Minibinder substitutions against the hydrolase TON_1314

The target is TON_1314, a UPF0173 metal-dependent hydrolase from Thermococcus onnurineus. Its site consists mostly of loops, which present exposed backbone, histidines, acidic groups and several aromatic side chains.

Target sequence: MVKVRFLGHAAFEIVGSKRILIDPFLTGNPAAAAKPEELEADLILITHAHGDHIGDAVEIAKRTGAKIVAMYDIANYLVENNPGITTIGMNYGPTEVDGVKIVQVPAWHSSSDGKYSIGNACGYVIELDGVKIYHAGDTFVFKDMELLNELYGPIDLALLPIGGHFTMGPKEAAKAVELLKPRKVVPMHYNTWPPIAADPEEFKKLVGDKAEVIILKPGEILEL

Starting 64-residue minibinder: GIKLRRKLNLAFNAYFKGEITEEELREIMDELSKEEFLRDFFEDVADIDDPKEIALHLLPRFYL

A model of the two together, with the target as the first chain:
Amino acid sequence: MVKVRFLGHAAFEIVGSKRILIDPFLTGNPAAAAKPEELEADLILITHAHGDHIGDAVEIAKRTGAKIVAMYDIANYLVENNPGITTIGMNYGPTEVDGVKIVQVPAWHSSSDGKYSIGNACGYVIELDGVKIYHAGDTFVFKDMELLNELYGPIDLALLPIGGHFTMGPKEAAKAVELLKPRKVVPMHYNTWPPIAADPEEFKKLVGDKAEVIILKPGEILEL
Amino acid sequence: GIKLRRKLNLAFNAYFKGEITEEELREIMDELSKEEFLRDFFEDVADIDDPKEIALHLLPRFYL
């Protein structure tokens, strides 16, 4: 059994034989469902360098000993500025860390510290205890999303941004569902701040019967 | 930079939640505008009065 907890915005906790955090932005997250000090992790995955995704990753890694998986240049940036943390830098492609299969996949978004570009944006396809989860990070929809299903599917759960403006909105994310063919989908990255306002029920309507849309409130757990 | 962009984000969140006043927010922004990393970004919004519009210009540089 794998439990997926929505921590708000794009932050997720995935728990099975390993404890995984993805994009653990909690401090300064208006939607946060946990404090960083409450979380344990074996792995922390970061999709890109923006503050609402890197979040509290370094602080959590320092306390727990978790390994941070990120794009190569992001991983190097983090360890150079925080000696003693453990990073695994990837540059698109598959790996396996402590029995967890991880595929770092494309995402169409910028990645920066606000002044300089740092690495590239990515998403992750994760297989933990036979359960396959796709976290898209921040992205637009793109035809090559169908490769994720072809190579690594069936995808049990897709986590997709629907906030619009900086990422997919509901229309684009519904198209991504058609390409990914996931069993379940959870919308994320919406209503955290006014520029990314979206109606998750409209997303659910657009998806229709192509996948089970599960609208999680921060703090809620989905069992897979 | 992570510390400075976090402090800016926390200040705007506190203001929009009603936990600090506009005067308190502007004091924090004035202090942050003196930091070299943030100076040019605050110059870009120098002519904007509305805190919501300032947030829409500044926060996306680091977030979203």
């Amino acid at each position: 059994m794998v439990k997926v907890r929505f921590l708000g915005h794009a932050a997720f906790e995935i728990v099975g034989s390993k404890r995984i955090l993805i994009d653990p932005f909690l401090t300064g997250n208006p939607a946060a469902a946990a404090k960083p000090e409450e979380l344990e992790a074996d792995l922390i995955l970061i999709t890109h360098a923006h503050g609402d995704h890197i979040g509290d990753a370094v602080e959590i890694a320092k306390r727990t000993g978790a390994k941070i998986v990120a794009m190569y240049d992001i991983a190097n940036y983090l360890v150079e500025n925080n000696p003693g943390i453990t990073t695994i830098g990837m540059n698109y492609g598959p790996t396996e860390v402590d029995g967890v299969k991880i595929v770092q996949v494309p995402a169409w978004h910028s990645s920066s510290d606000g002044k300089y570009s740092i690495g590239n944006a990515c998403g992750y396809v994760i297989e933990l205890d036979g359960v396959k989860i796709y976290h898209a990070g921040d992205t637009f929809v793109f035809k090559d999303m169908e490769l994720l299903n072809e190579l690594y599917g069936p995808i049990d759960l897709a986590l997709l941004p629907i906030g619009g403006h900086f990422t997919m909105g509901p229309k684009e994310a519904a198209k991504a569902v058609e390409l990914l063919k996931p069993r379940k989908v959870v919308p994320m990255h919406y209503n955290t701040w006014p520029p990314i306002a979206a109606d998750p029920e409209e997303f659910k309507k657009l998806v229709g019967d192509k996948a089970e849309v599960i609208i999680l409130k921060p703090g809620e757990i989905l069992e897979l | 930079g992570i510390k400075l962009r976090r402090k800016l984000n926390l200040a705007f969140n506190a203001y929009f939640k009603g936990e600090i006043t506009e005067e308190e927010l502007r004091e924090i922004m004035d202090e942050l505008s003196k930091e070299e990393f943030l100076r040019d970004f605050f110059e870009d919004v120098a002519d904007i009065d509305d805190p919501k519009e300032i947030a829409l210009h500044l926060l996306p540089r680091f977030y979203l």

All structures and binding outcomes here are computed, not measured.

At the start, binder helix 1 lies against target T27, G28 and the acidic pair D56 and E59. Helix 3 rests on target K115, while helix 4 and the terminal L64 reach target F25, G51, F166 and W193. Each step modifies the template, meaning the best design so far. Residues belong to the binder unless marked as the target's.

Step 1. Problem: How should the variant with N9W, K52E, R61Q and L64S rank against the template? Solution: Below it in predicted binding, so the starting design stays. In the template, N9 hydrogen-bonds to the backbone of target G28, and L64 nestles against target F166, W193 and I196. K52 and R61, on helix 4, only graze the target. Serine plausibly gives up leucine's hydrophobic packing, but the variant has no reliable pose and no single substitution can be blamed.

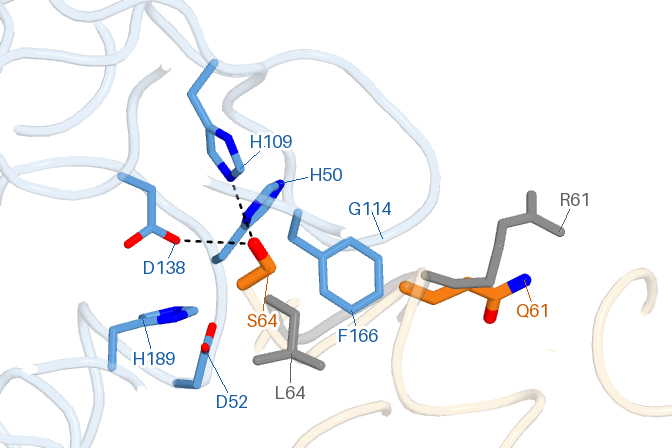
L64S and R61Q near target H109, G114 and F166, with old side chains in gray, new ones in orange and target residues in blue. In every panel, a dashed line is a polar contact in that particular model; the discussion ignores those that don't recur across predictions.

Step 2. Problem: Would Y63F hurt the binder's grip? Solution: Yes, it is predicted to weaken binding and is dropped. Y63, at the end of helix 4, lies against target F25, G51 and D52. Phenylalanine keeps the ring and removes the hydroxyl, suggesting that the hydroxyl helps this template in a partly polar spot. How is unclear, since no hydrogen bond from it is seen and the variant's placement is uncertain.

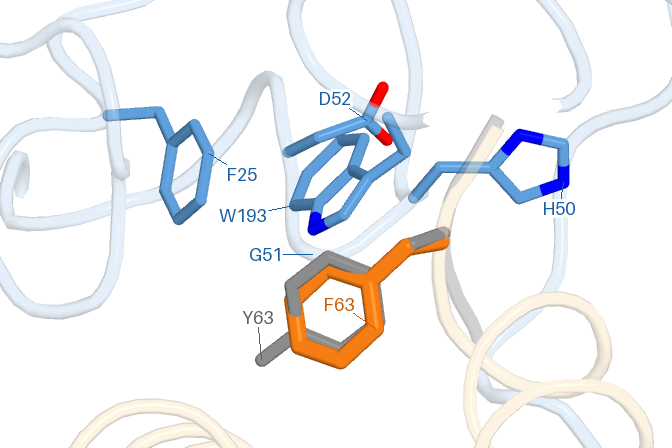
Y63F beside target F25, G51 and D52.

Step 3. Problem: Is it correct to say that R61Q with Y63H outperforms the template? Solution: No, the pair is predicted to underperform and is set aside. Histidine offers target F25 a smaller, more polar ring than tyrosine. Because R61 makes so little contact, Y63H is the likelier cause, though it is not isolated and the new contacts cannot be trusted.

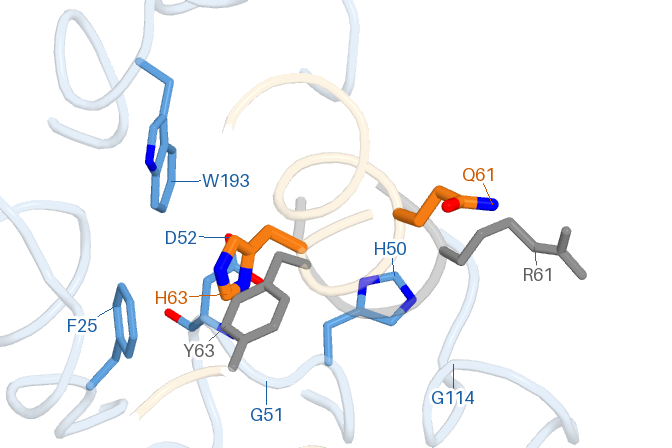
Y63H and R61Q with target F25, D52 and G114.

Step 4. Problem: Does N9L outperform the template at binding? Solution: No, they are predicted to perform alike, and N9 stays. Leucine's side chain cannot reproduce the hydrogen bond from helix 1 to the backbone of target G28. That bond may be dispensable, or leucine may compensate through packing; the pose is too uncertain to tell.

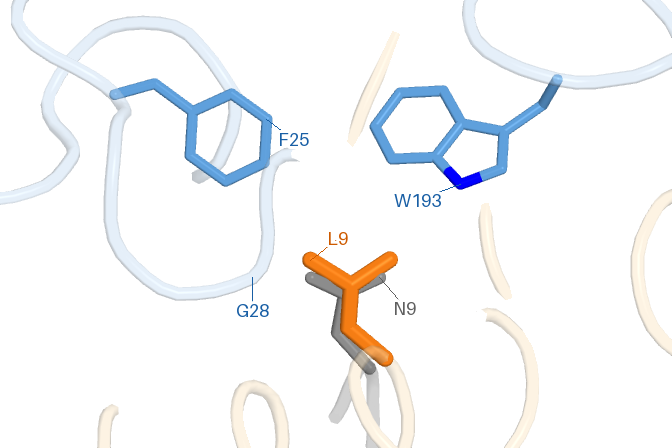
N9L near target F25, G28 and W193.

Step 5. Problem: Would you expect R6K with F37Y to loosen the binder's hold? Solution: Yes, the modelled hold loosens, and neither is kept. R6 on helix 1 forms salt bridges with target D56 and E59 and a hydrogen bond to the backbone of target G55. F37 on helix 3 leans on target K115. Lysine retains the charge but lacks arginine's broad guanidinium group, which can engage several partners at once. That could explain the loss, although F37Y may contribute and no dependable pose emerges.

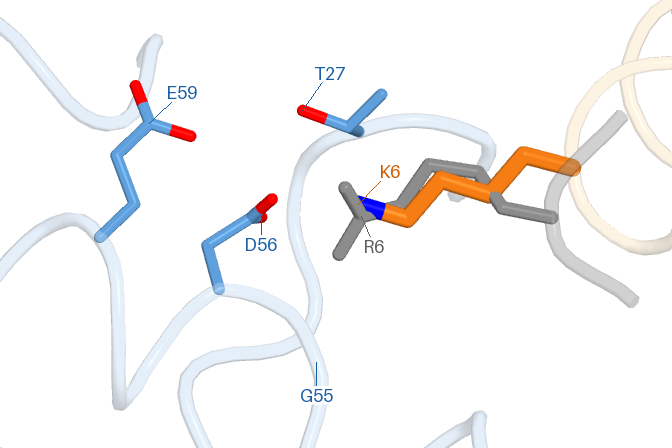
R6K with target T27, G55, D56 and E59.

Step 6. Problem: Where should N13L with F62H rank relative to the template? Solution: Lower in computed binding, leaving the template unchanged. N13 on helix 1 hydrogen-bonds to target W193 and the backbone of target G28, which a leucine side chain cannot do. F62 on helix 4 covers target G114 and shares a backbone hydrogen bond with target G51. Histidine could keep that bond but offers less nonpolar surface. Either change may be responsible, and the new arrangement is unresolved.

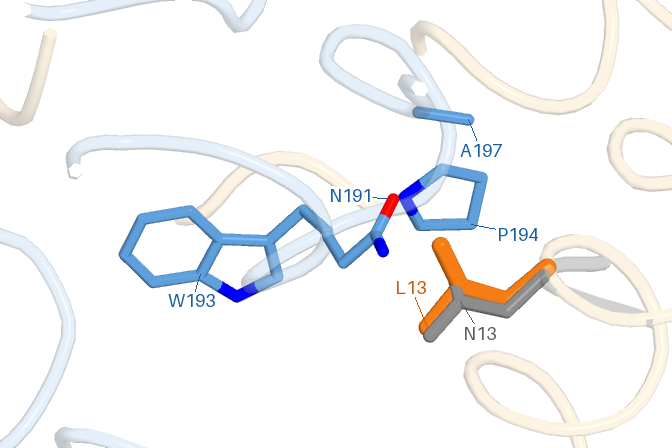
N13L near target N191, W193 and P194, with the old binder laid onto the new pose.

Step 7. Problem: Would R5L hurt the binder's grip? Solution: Yes, weaker binding is expected, so R5 remains. From helix 1, this arginine donates hydrogen bonds to the backbone of target A49 and D113, linking two loops. The variant cannot be placed with confidence, but leucine is shorter and has no side-chain donor, so losing that link is a reasonable explanation.

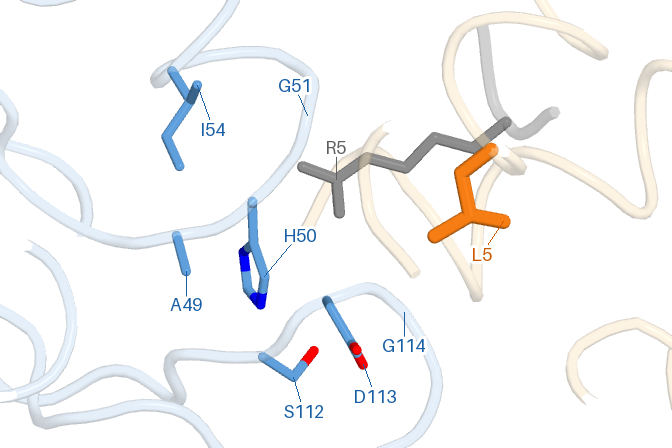
R5L among target A49, H50, S112 and D113.

Step 8. Problem: Is it fair to say that R5S, N9W, L56V and R61S together outperform the template? Solution: No, they underperform in the prediction and are discarded. Serine is probably too short to span the loops that R5 links, consistent with step 7. Tryptophan adds bulk where N9 meets target G28, and valine shortens the helix 4 side chain that touches target P195. These effects cannot be separated, and the resulting contacts are unknown.

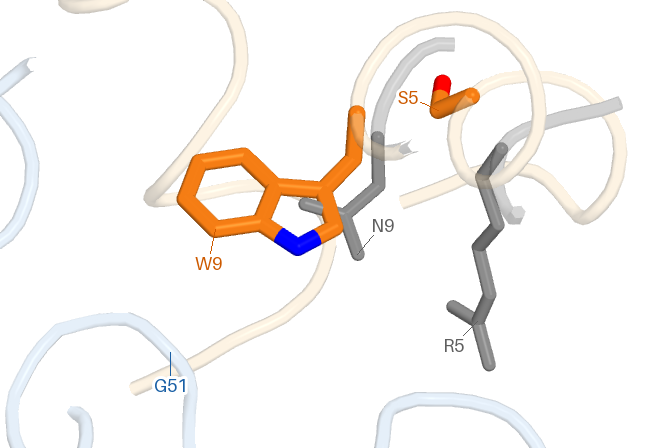
R5S and N9W with target G51, the old binder superimposed on the new pose.

Step 9. Problem: Does the variant with N13Y, R61Y, Y63V and L64S outperform the template? Solution: No, it is predicted to bind less well, and the starting design remains. It removes both the ring against target F25 and the leucine against target F166, W193 and I196, while enlarging position 13. Lost packing at the binder's end would fit steps 1 and 3, but with four changes and no trustworthy pose this is only an inference.

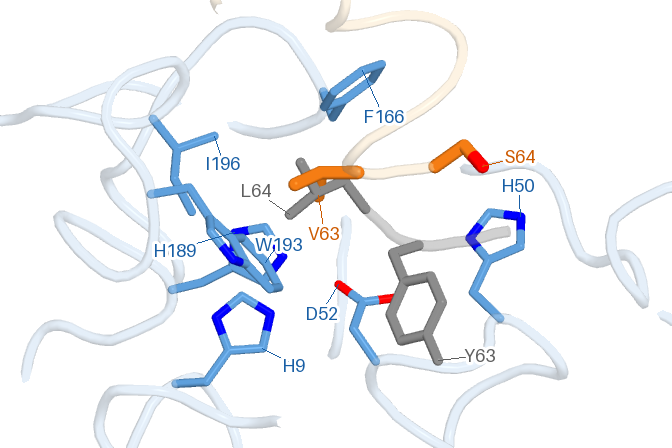
L64S and Y63V near target D52, F166, W193 and I196.

Step 10. Problem: Would you expect P60L to loosen the binder's hold? Solution: No, the predicted hold tightens greatly, and this variant becomes the template. Both proline and leucine contact target F166. Elsewhere, G1 and I2 gain backbone hydrogen bonds to target Y77, and I2 also settles against that ring, while R6, N9 and L10 lose contacts with target T27 and G28. These exchanges do not clearly explain so large a gain. Proline lacks a backbone NH, so replacing it may let helix 4 adopt a more favorable shape.

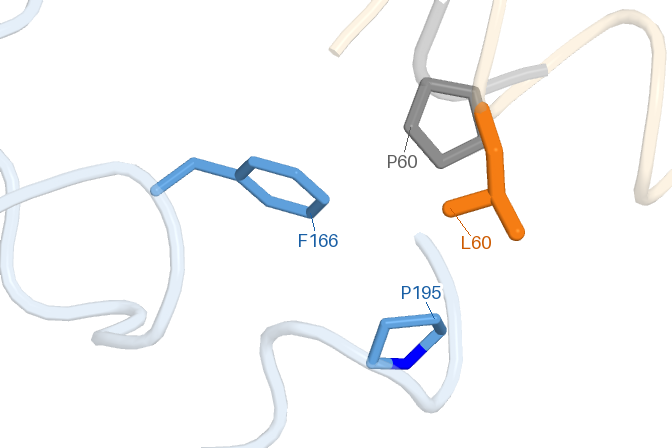
P60L beside target F166 and P195.

Step 11. Problem: How should the variant with N13Q, A55F, L60A and Y63F rank against the template? Solution: Above it in predicted binding, and all four carry forward. A55 on helix 4 has no steady contact, whereas F55 reaches target W193. Q13 keeps the contact with target G28, and A60 still touches target F166, suggesting that leucine's bulk is unnecessary. F63 retains tyrosine's packing and adds a backbone hydrogen bond to target H50. R5, N9 and L56 regain contacts, while the hydrogen bonds to target Y77 and N81 disappear. The new aromatic contact may outweigh a cost of Y63F like that in step 2, but no substitution is isolated.

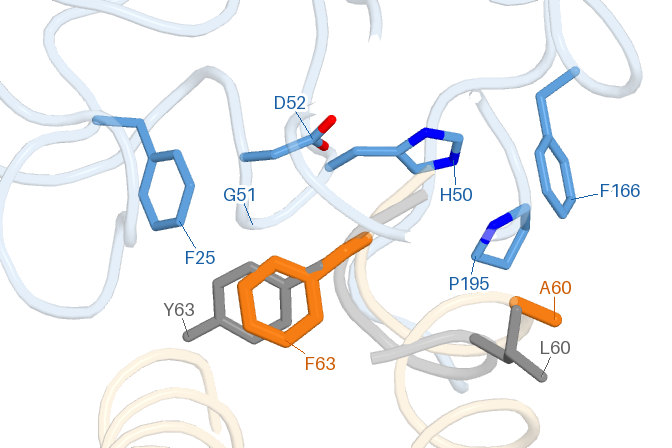
Y63F and L60A with target F25, H50, D52 and F166.

Step 12. Problem: Would Q13N with F55Y hurt the binder's grip? Solution: No, binding is expected to hold steady, and the template keeps Q13 and F55. Both positions trade packing for a hydrogen bond, N13 to the backbone of target G28 and Y55 to target W193. Backbone bonds also appear from E36 to target K115 and from L64 to target H50. The added bonds bring no clear benefit, perhaps because polar groups must shed water to form them.

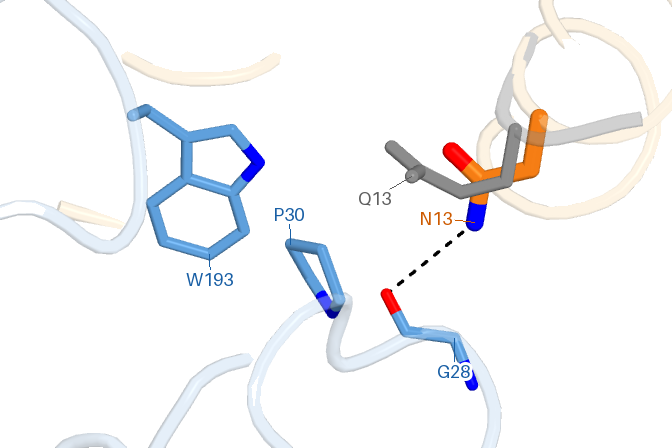
Q13N near target G28, P30 and W193.

Step 13. Problem: Is it correct to say that N9H, Q13L, F37E and F55V together outperform the template? Solution: No, predicted binding is far worse, and none is adopted. In the template, N9 and Q13 meet target G28, F37 lies against target D113 and K115, and F55 touches target W193. Glutamate may be repelled by target D113 despite the nearby lysine, and valine may fall short of target W193. No reliable pose is available to test either idea.

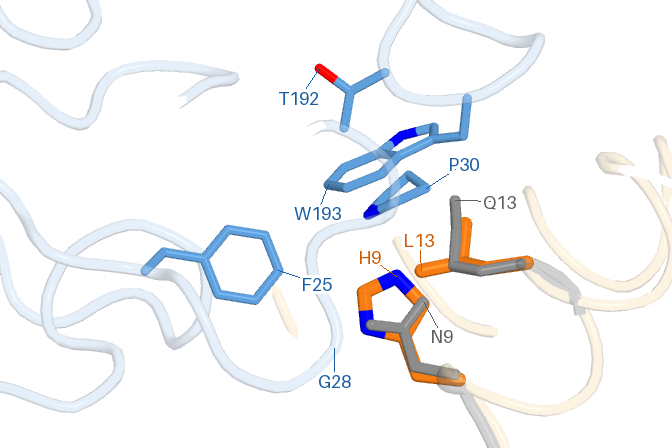
Q13L and N9H near target G28, P30 and W193, with the old binder overlaid on the new pose.

Step 14. Problem: Does Q13M with F63Y outperform the template? Solution: Yes, by a slight predicted margin, and both are kept. M13 preserves the contact with target G28 and adds target P30, whose nonpolar ring suits a flexible, hydrophobic side chain. Y63 makes the same contacts as F63. Its return agrees with step 2, but either substitution could supply the small gain.

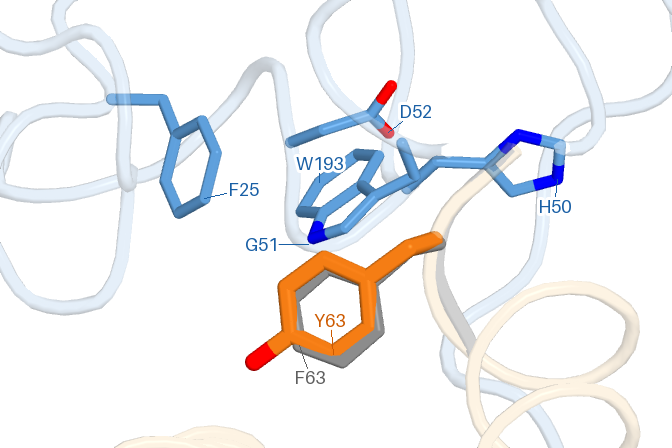
F63Y beside target F25, H50, G51 and D52.

The best design overall comes from step 14. It differs from the start by N13M, A55F and P60A, is predicted to bind far better, and has a confidently modelled interface.

Final sequence: GIKLRRKLNLAFMAYFKGEITEEELREIMDELSKEEFLRDFFEDVADIDDPKEIFLHLLARFYL

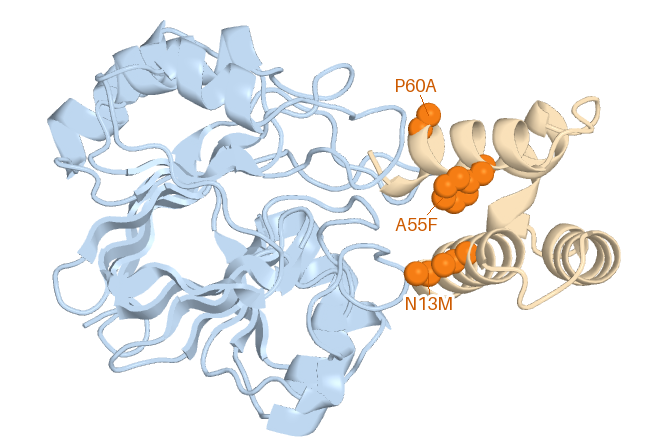
The final complex, with the target in pale blue, the binder in pale orange and the side chains from N13M, A55F and P60A as orange spheres.

On helix 1, the predictions favor arginine at position 5 to bond with the backbone of target A49 and D113, and probably at position 6 to pair with target D56 and E59. Position 9 accepts asparagine or leucine. Methionine suits position 13 beside target G28 and P30, although leucine there appears only in combinations predicted to bind less well.

Elsewhere they favor mainly aromatic and nonpolar surfaces: F37 against target D113 and K115, phenylalanine or tyrosine at 55 against target W193, F62 over target G114, a ring at 63 (preferably tyrosine) against target F25, and L64 among target F166, W193 and I196. The clearest preference is for replacing proline at 60, where leucine gives a large predicted gain and alanine serves in combination. The predictions also disfavor leucine at 5 and, less certainly because the substitutions come in groups, an acid at 37 or smaller side chains at 62, 63 and 64.